The target is the sulfurtransferase complex subunit TusB from Buchnera aphidicola.

Target sequence: MLHTLMQSPFKTDMTSLLHFLKPADDFLALQDGVLVSFKKNFFLKLLLTSNANLYVLDADLKARGLINKASDSFLKITYKDFISLTKINKIQMNW

Starting binder sequence: SNSYGLTKQDLKDGFVERAVGAYEAGMFDSLDEVEEAVKKLFEEVKKLFESIEDLQELAETLTPELLQEILEEIKAEIERRKNQ

Structure prediction before any mutation:
């Protein structure tokens, strides 16, 4: 399953997101959702424990000046990679 | 102690760093909007941690006093960055 986060954690039901996220799911942060990728984000430890694959859209980090704040635990991906994730995941949940 | 390795200071630092980062990135129109968003998220995080057995003791540290400390640090850090 592909989970996409397009809103900041301040505007998102993070509790539900963390409960639905399962091992081997793909999780992609994009738009304002890239805030979840911060190095000092306590949600990071909870996300890592889920054993989901963690991705962040590189272009959205760059557009917000946040490249240097993102944790190395998130793989920075291109828009082309994002399209590929949507093709391999039959089910998508938007947060 | 908990299996996630999370401390009260980690929570405080995480709220401050993310709120200041979001404000500087233009995600909020005002400091009042930031503070309201932080208050809402703080209560949601408290409820989440209360629902996770291993984090219940940490949830007890999420007091109104800690929230006030977080809000004061957010304001102070934003003001400090304006003066640099």
């Amino acid at each position: 399953m592909l989970h996409t986060l397009m809103q900041s954690p301040f505007k998102t039901d993070m509790t539900s997101l963390l409960h639905f996220l399962k091992p081997a799911d793909d999780f992609l942060a994009l738009q304002d959702g890239v805030l979840v990728s911060f190095k000092k984000n306590f949600f990071l430890k909870l996300l890592l424990t889920s054993n989901a694959n963690l991705y962040v859209l590189d272009a959205d980090l760059k557009a917000r000046g946040l490249i240097n704040k993102a944790s190395d635990s998130f793989l920075k991906i291109t828009y082309k990679d994002f399209i590929s994730l949507t093709k391999i995941n039959k089910i998508q949940m938007n947060w | 102690s908990n299996s996630y390795g999370l401390t009260k200071q980690d929570l405080k630092d995480g709220f401050v760093e993310r709120a200041v980062g979001a404000y500087e990135a233009g995600m909020f129109d005002s400091l009042d909007e930031v503070e309201e968003a932080v208050k809402k998220l703080f209560e949601e995080v408290k409820k989440l941690f209360e629902s996770i057995e291993d984090l219940q003791e940490l949830a007890e540290t999420l007091t109104p006093e800690l929230l006030q400390e977080i809000l004061e640090e957010i304001k102070a850090e934003i003001e400090r960055r304006k003066n640099q």

Nothing here is measured in a lab: every structure is predicted, and the effect of every substitution is computed.

The first variant, K40R in the binder's second helix, scores above the starting design. Lys40 has no steady contact with the target, whereas Arg40 hydrogen bonds to the backbone of target Pro9, Phe10 and Thr12. Arginine's guanidinium group can donate several hydrogen bonds at once, which probably suits the exposed carbonyls of this loop. Binder Glu44 also gains hydrogen bonds to the backbone of target Met14 and Thr15, although a salt bridge from binder Asp10 to target Lys45 is lost. This variant becomes the reference, the design against which the next substitution is judged.

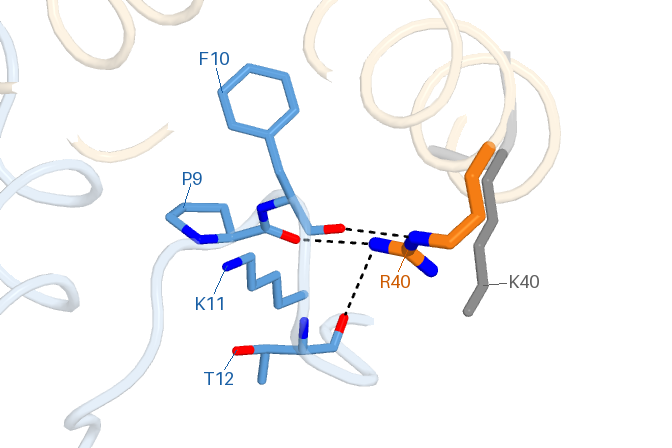
K40R beside target Pro9, Phe10, Lys11 and Thr12, with the old side chain in gray, the new one in orange and target residues in blue. Throughout, dashed lines are the polar contacts of just the one model drawn; a bond that most other predictions lack is treated as absent in the text.

L55M, in the third helix, is computed to be unfavorable. Leu55 only grazes target Leu46, and methionine makes no lasting contact at all. Binder Leu48 loses its packing against target Thr15 while Glu44 picks some up. These small shifts offer no clear explanation, and leucine stays.

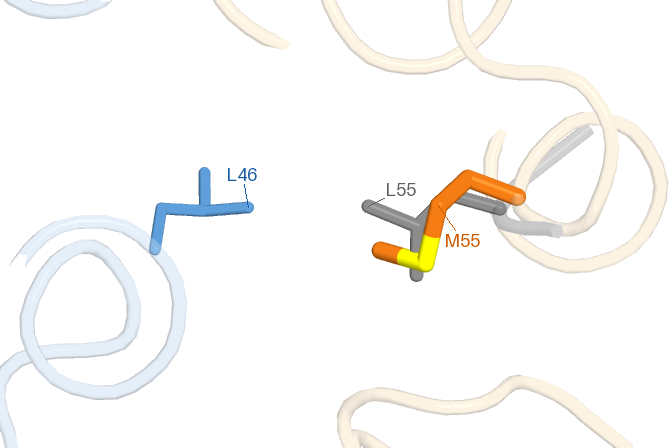
L55M near target Leu46.

With L41P, the design scores far below the reference and can no longer be placed on the target with confidence. Leu41, in the second helix, packs against target Pro9, Phe10 and Phe43. Proline is too short to offer the same surface and lacks the backbone NH that a helix needs, so it may damage both the contact and the helix.

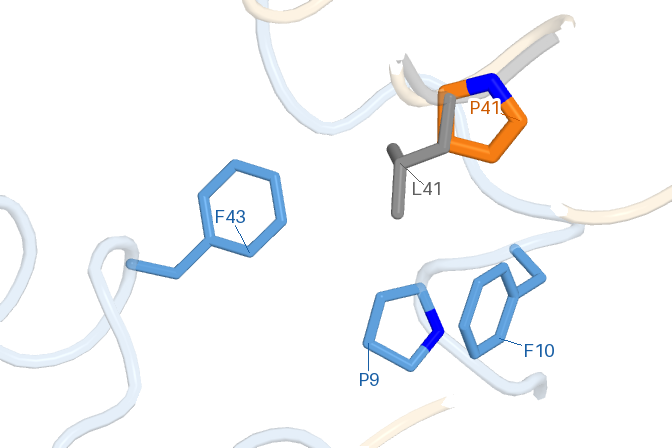
L41P laid onto the earlier design's pose, with target Pro9, Phe10 and Phe43.

E44R, one turn further along, scores below the reference. Glu44 sits close to target Asp13, a like charge, and Arg44 turns that pairing into a salt bridge. But the glutamate's hydrogen bonds to Thr15 and to the backbone of Met14 and Thr15 disappear, and binder Arg40 loses its bonds to target Pro9 and Phe10. That network appears to be worth more than the charge match, so Glu44 is retained.

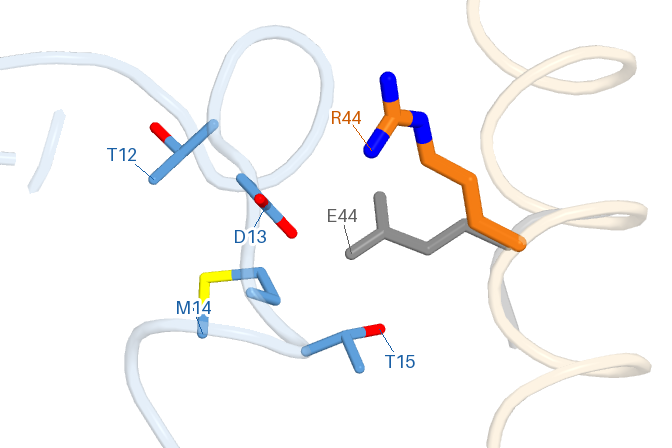
E44R with target Thr12, Asp13, Met14 and Thr15.

R40W is computed to be strongly unfavorable, leaving no reliable model of the complex. Tryptophan is bulky and has just one side-chain hydrogen bond donor, so it is unlikely to reproduce arginine's hold on the backbone of target Pro9, Phe10 and Thr12.

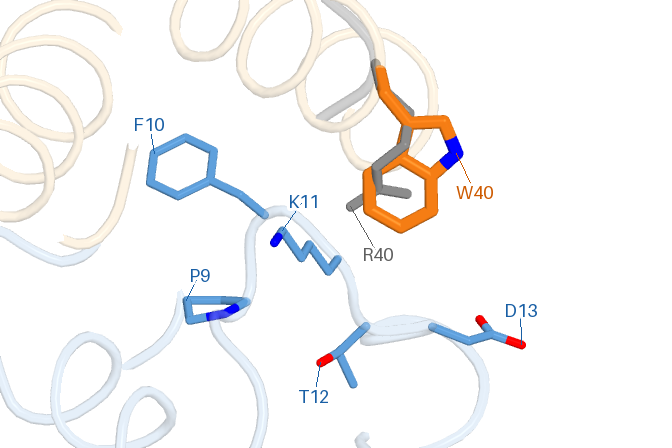
R40W beside the target stretch from Pro9 to Asp13.

The next variant, F28A, scores far below the reference, and its position on the target is uncertain. Phe28 lies in the loop between the binder's first two helices and packs against target Phe10. Cutting the ring back to a methyl group presumably removes one wall of the hydrophobic pocket around that residue.

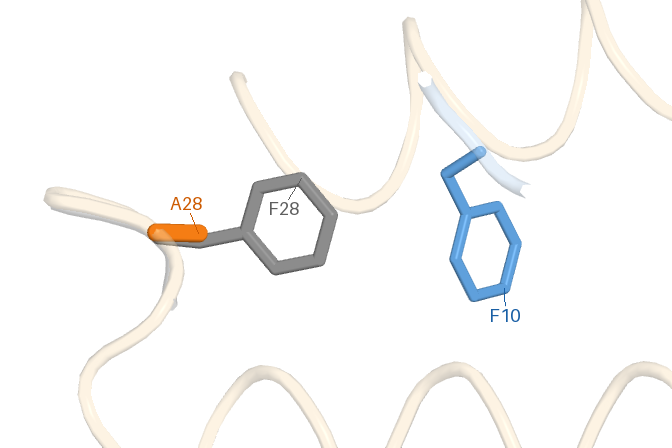
F28A laid onto the earlier design's pose, with target Phe10.

In the first helix, E17S is computed to be highly unfavorable. Glu17 rests against target Phe38 in the reference, while the serine variant yields no dependable binding arrangement. Even a charged side chain can pack through its methylene groups, and serine may be too short to do so here.

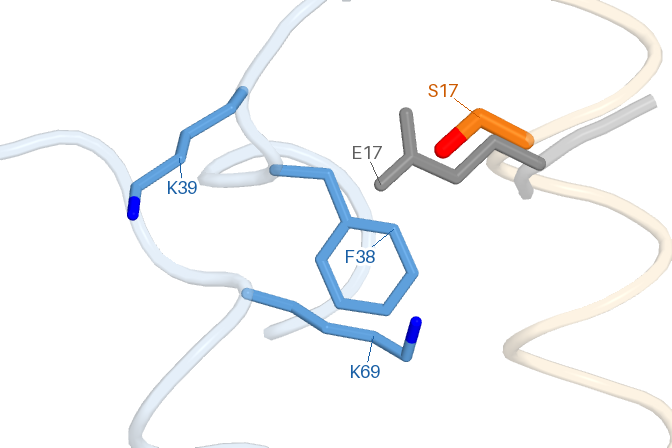
E17S with target Phe38, Lys39 and Lys69.

E17I, at the same position, also scores far below the reference and gives no trustworthy complex. Offering target Phe38 a more hydrophobic partner is evidently not enough. Both replacements give up glutamate's reach and its negative charge, which could matter with target Lys39 and Lys69 nearby, but the contacts do not settle the cause. Glu17 stays.

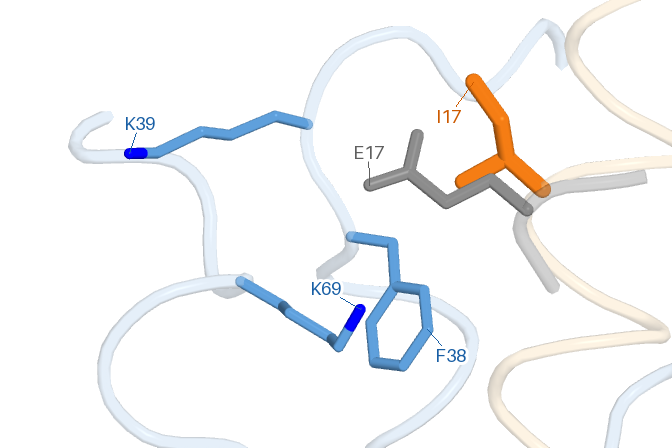
E17I with target Phe38, Lys39 and Lys69.

R40M is computed to be very unfavorable, with the binder's placement again in doubt. Methionine is long and flexible but cannot donate hydrogen bonds to the backbone of target Pro9, Phe10 and Thr12. Taken with the lysine and tryptophan results, this suggests that the position depends on the guanidinium group itself, beyond length, bulk or positive charge.

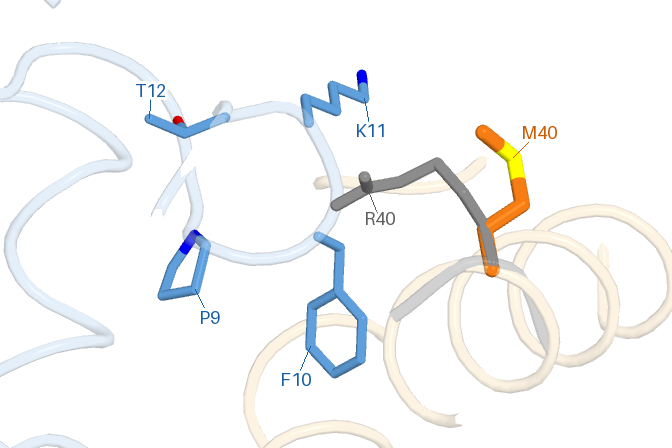
R40M laid onto the earlier design's pose, with target Pro9, Phe10, Lys11 and Thr12.

G21A, in the first helix, scores above the reference. Gly21 makes only glancing contact with target Phe38 and Leu66, while alanine packs against Phe38 and Lys69. The added methyl group seems to fill a small gap, and alanine generally supports a helix better than glycine does. A like-charge approach between binder Arg81 and target Lys69 also disappears. Ala21 joins Arg40 in the reference.

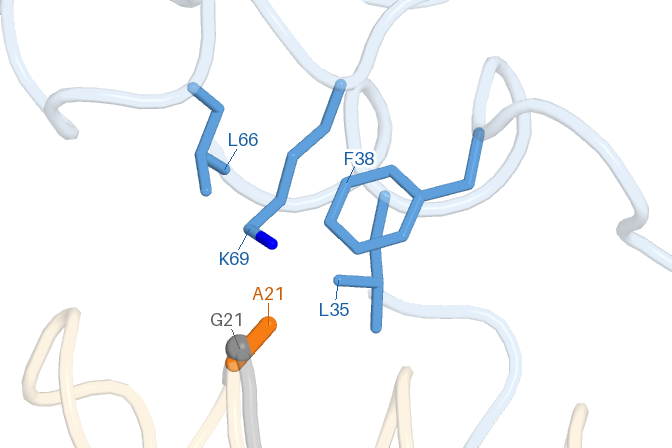
G21A with target Leu35, Phe38, Leu66 and Lys69.

L41M is computed to be favorable. Met41 packs against the same target residues as Leu41, namely Pro9, Phe10 and Phe43, and two contacts elsewhere are lost, so the contacts alone do not account for the gain. One possibility is that the unbranched, flexible side chain fits between the rings more comfortably while still supporting the helix. Met41 is carried forward.

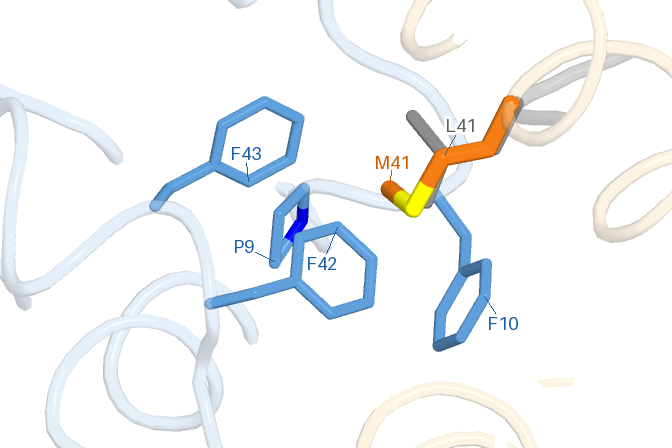
L41M with target Pro9, Phe10, Phe42 and Phe43.

V38Y, also in the second helix, scores far below the reference and produces no convincing docked structure. Val38 is another of the binder residues that pack around target Phe10. Tyrosine is much larger, and its ring probably crowds the space that Phe10 needs.

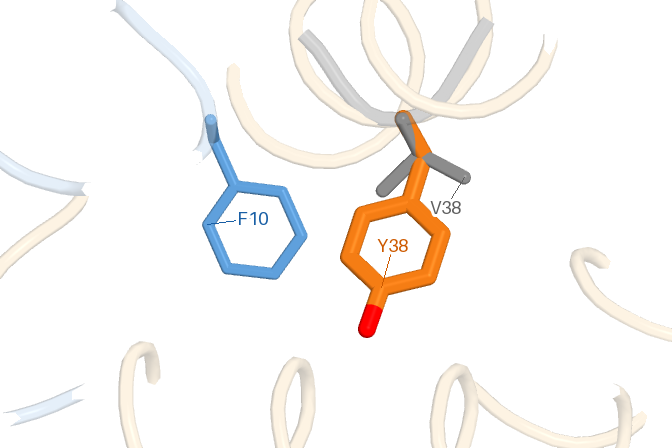
V38Y next to target Phe10.

A21M is computed to be strongly unfavorable. Ala21 packs against target Phe38 in the current reference, and methionine touches both Phe38 and Lys69. Other contacts shift: binder Arg18 trades target Leu35 for Phe43, and binder Tyr4 loses target Lys45. With alanine ahead of both glycine and methionine, the likely reading is that there is room for a methyl group, while a long side chain disturbs how the helix sits. Alanine remains.

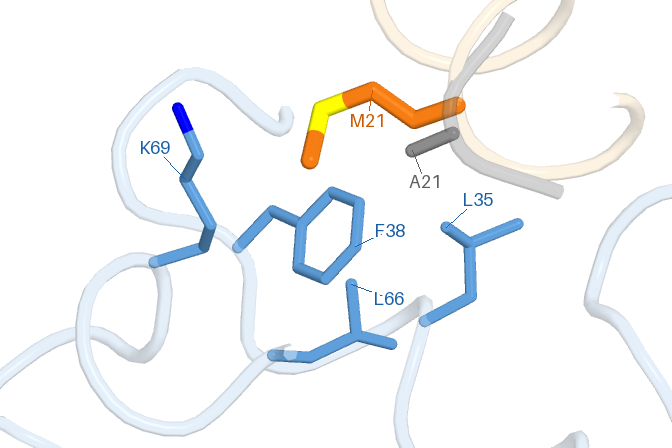
A21M with target Leu35, Phe38, Leu66 and Lys69.

The M27Y variant lands far below the reference, without a well-defined position on the target. Met27, in the loop after the first helix, packs against target Asp32 and Leu35, and its backbone hydrogen bonds to target Lys11. A broad, rigid ring may not fit where methionine can bend, and displacing the loop could also disturb the neighboring Phe28.

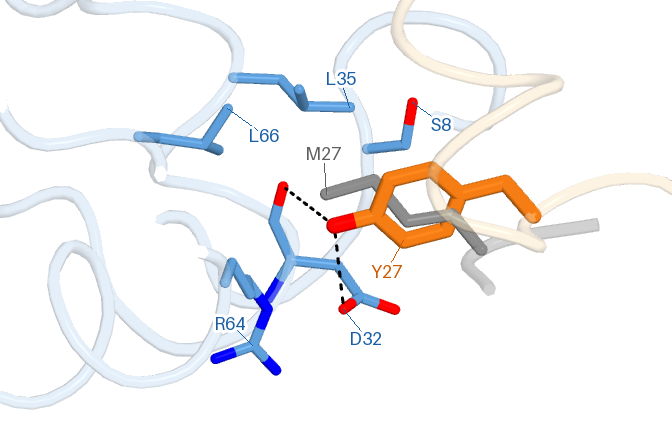
M27Y with target Ser8, Asp32, Leu35, Arg64 and Leu66.

L48I, in the second helix, is computed to be unfavorable. Leu48 lightly brushes target Thr15, Leu18, Phe43 and Leu46, whereas isoleucine packs against Thr15 alone. Two contacts are gained elsewhere, so the drop is not a simple loss of packing. Isoleucine branches close to the backbone, which may suit the helix and this broad patch less well. Leucine is kept.

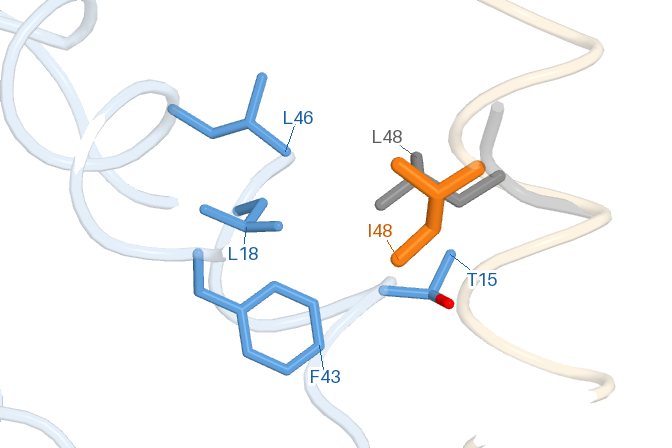
L48I with target Thr15, Leu18, Phe43 and Leu46.

A19G scores far below the reference. Ala19, in the first helix, packs against target Phe10, which glycine hardly reaches. Some packing appears elsewhere, but binder Arg40 loses its hydrogen bond to target Thr12, and binder Glu33 loses a salt bridge with target Lys11. Removing one methyl group plausibly loosens both the helix and the pocket around Phe10.

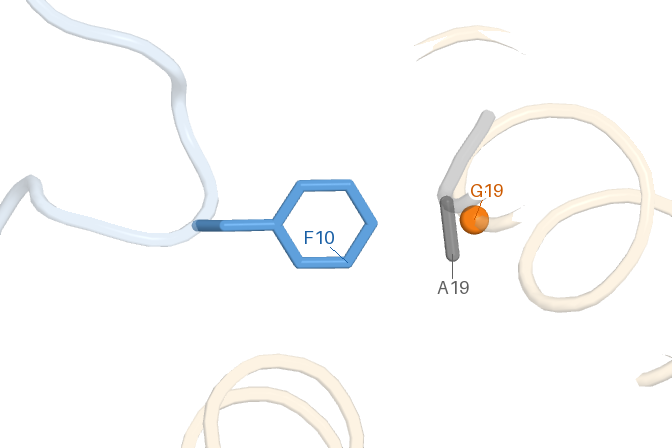
A19G next to target Phe10.

At the adjacent position, R18M is computed to be favorable. Arg18 packs among target Phe10, Leu35, Phe38, Asn41 and Phe42 and hydrogen bonds to Asn41. Methionine gives up that bond and the Phe38 contact but keeps the other partners. These surroundings are mostly hydrophobic, so a neutral chain probably avoids the cost of partly burying a charge. Binder Tyr4, Ala22 and Phe49 also gain packing against target Thr49, Phe10 and Leu46, respectively, though the Glu33 salt bridge and some Glu44 packing are lost. Met18 enters the reference.

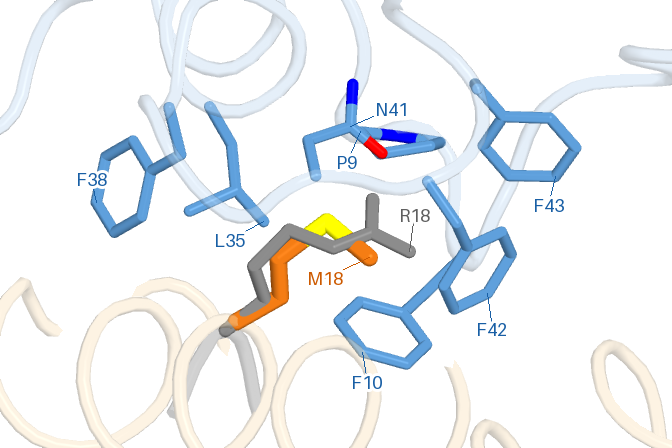
R18M among target Pro9, Phe10, Leu35, Phe38, Asn41, Phe42 and Phe43.

E60N, in the third helix, scores about level with the reference. Neither glutamate nor asparagine makes steady contact with the target, which fits the lack of effect, even though the salt bridge from binder Glu33 to target Lys11 returns. The substitution is not adopted.

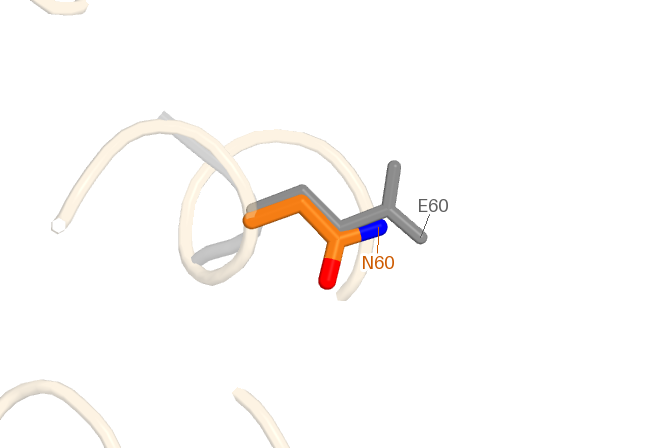
E60N, with no target residue close enough to be drawn.

L11F, in the first helix, scores below the reference. Leucine and phenylalanine both pack against target Phe42. Binder Glu17 gains a salt bridge with target Lys69 and some new packing appears, but Arg40 loses its bond to target Thr12, and binder Ala25 and Phe49 lose contact with target Arg64 and Leu46. The larger ring may nudge the binder out of its preferred position, and Leu11 stays.

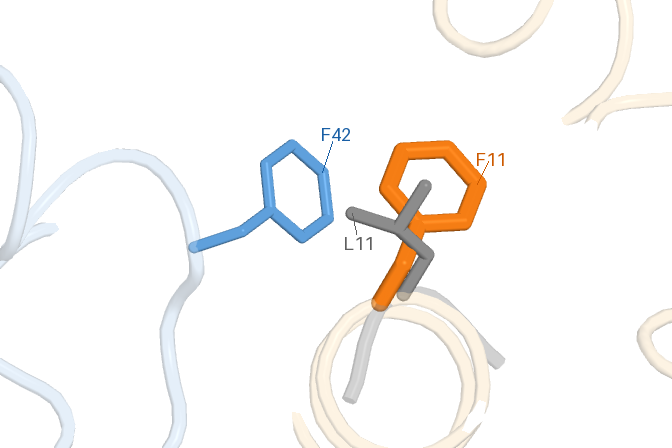
L11F next to target Phe42.

The best design overall is therefore R18M/G21A/K40R/L41M, which scores far above the starting design and has a confidently predicted interface.

Final binder sequence: SNSYGLTKQDLKDGFVEMAVAAYEAGMFDSLDEVEEAVKRMFEEVKKLFESIEDLQELAETLTPELLQEILEEIKAEIERRKNQ

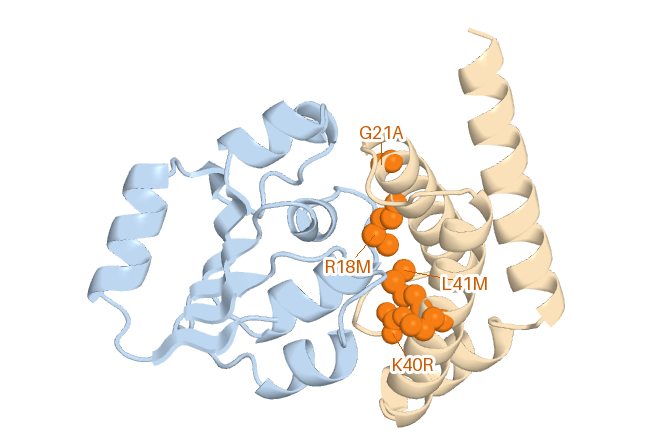
The final complex, with the target in pale blue, the binder in pale orange and the side chains that differ from the start as orange spheres.

Against TusB, the predictions favor a close-fitting hydrophobic pocket around target Phe10, formed by binder Met18, Ala19, Ala22, Phe28, Ala37, Val38 and Met41. Size appears to matter in both directions: position 28 does best with its ring and position 19 with its methyl group, while position 38 prefers valine to tyrosine. Flexible methionine is the favored choice among those tried at 18, 27 and 41, and alanine suits position 21 against target Phe38. A second patch, around target Phe42, Phe43 and Leu46, is covered by binder residues including Tyr4, Leu6, Leu11, Phe15, Val45 and Phe49, with leucine preferred at 11 and at nearby 48.

The favored polar contacts go largely to the target's backbone, with binder Arg40 bonding to Pro9, Phe10 and Thr12, and binder Glu44 to Met14 and Thr15. Glutamate is also preferred at 17, for less certain reasons. The predictions argue against proline or glycine at the helical contact positions tested, against bulkier side chains at 11, 21, 27 and 38, and against trading the backbone hydrogen bonds for hydrophobic bulk or a single salt bridge.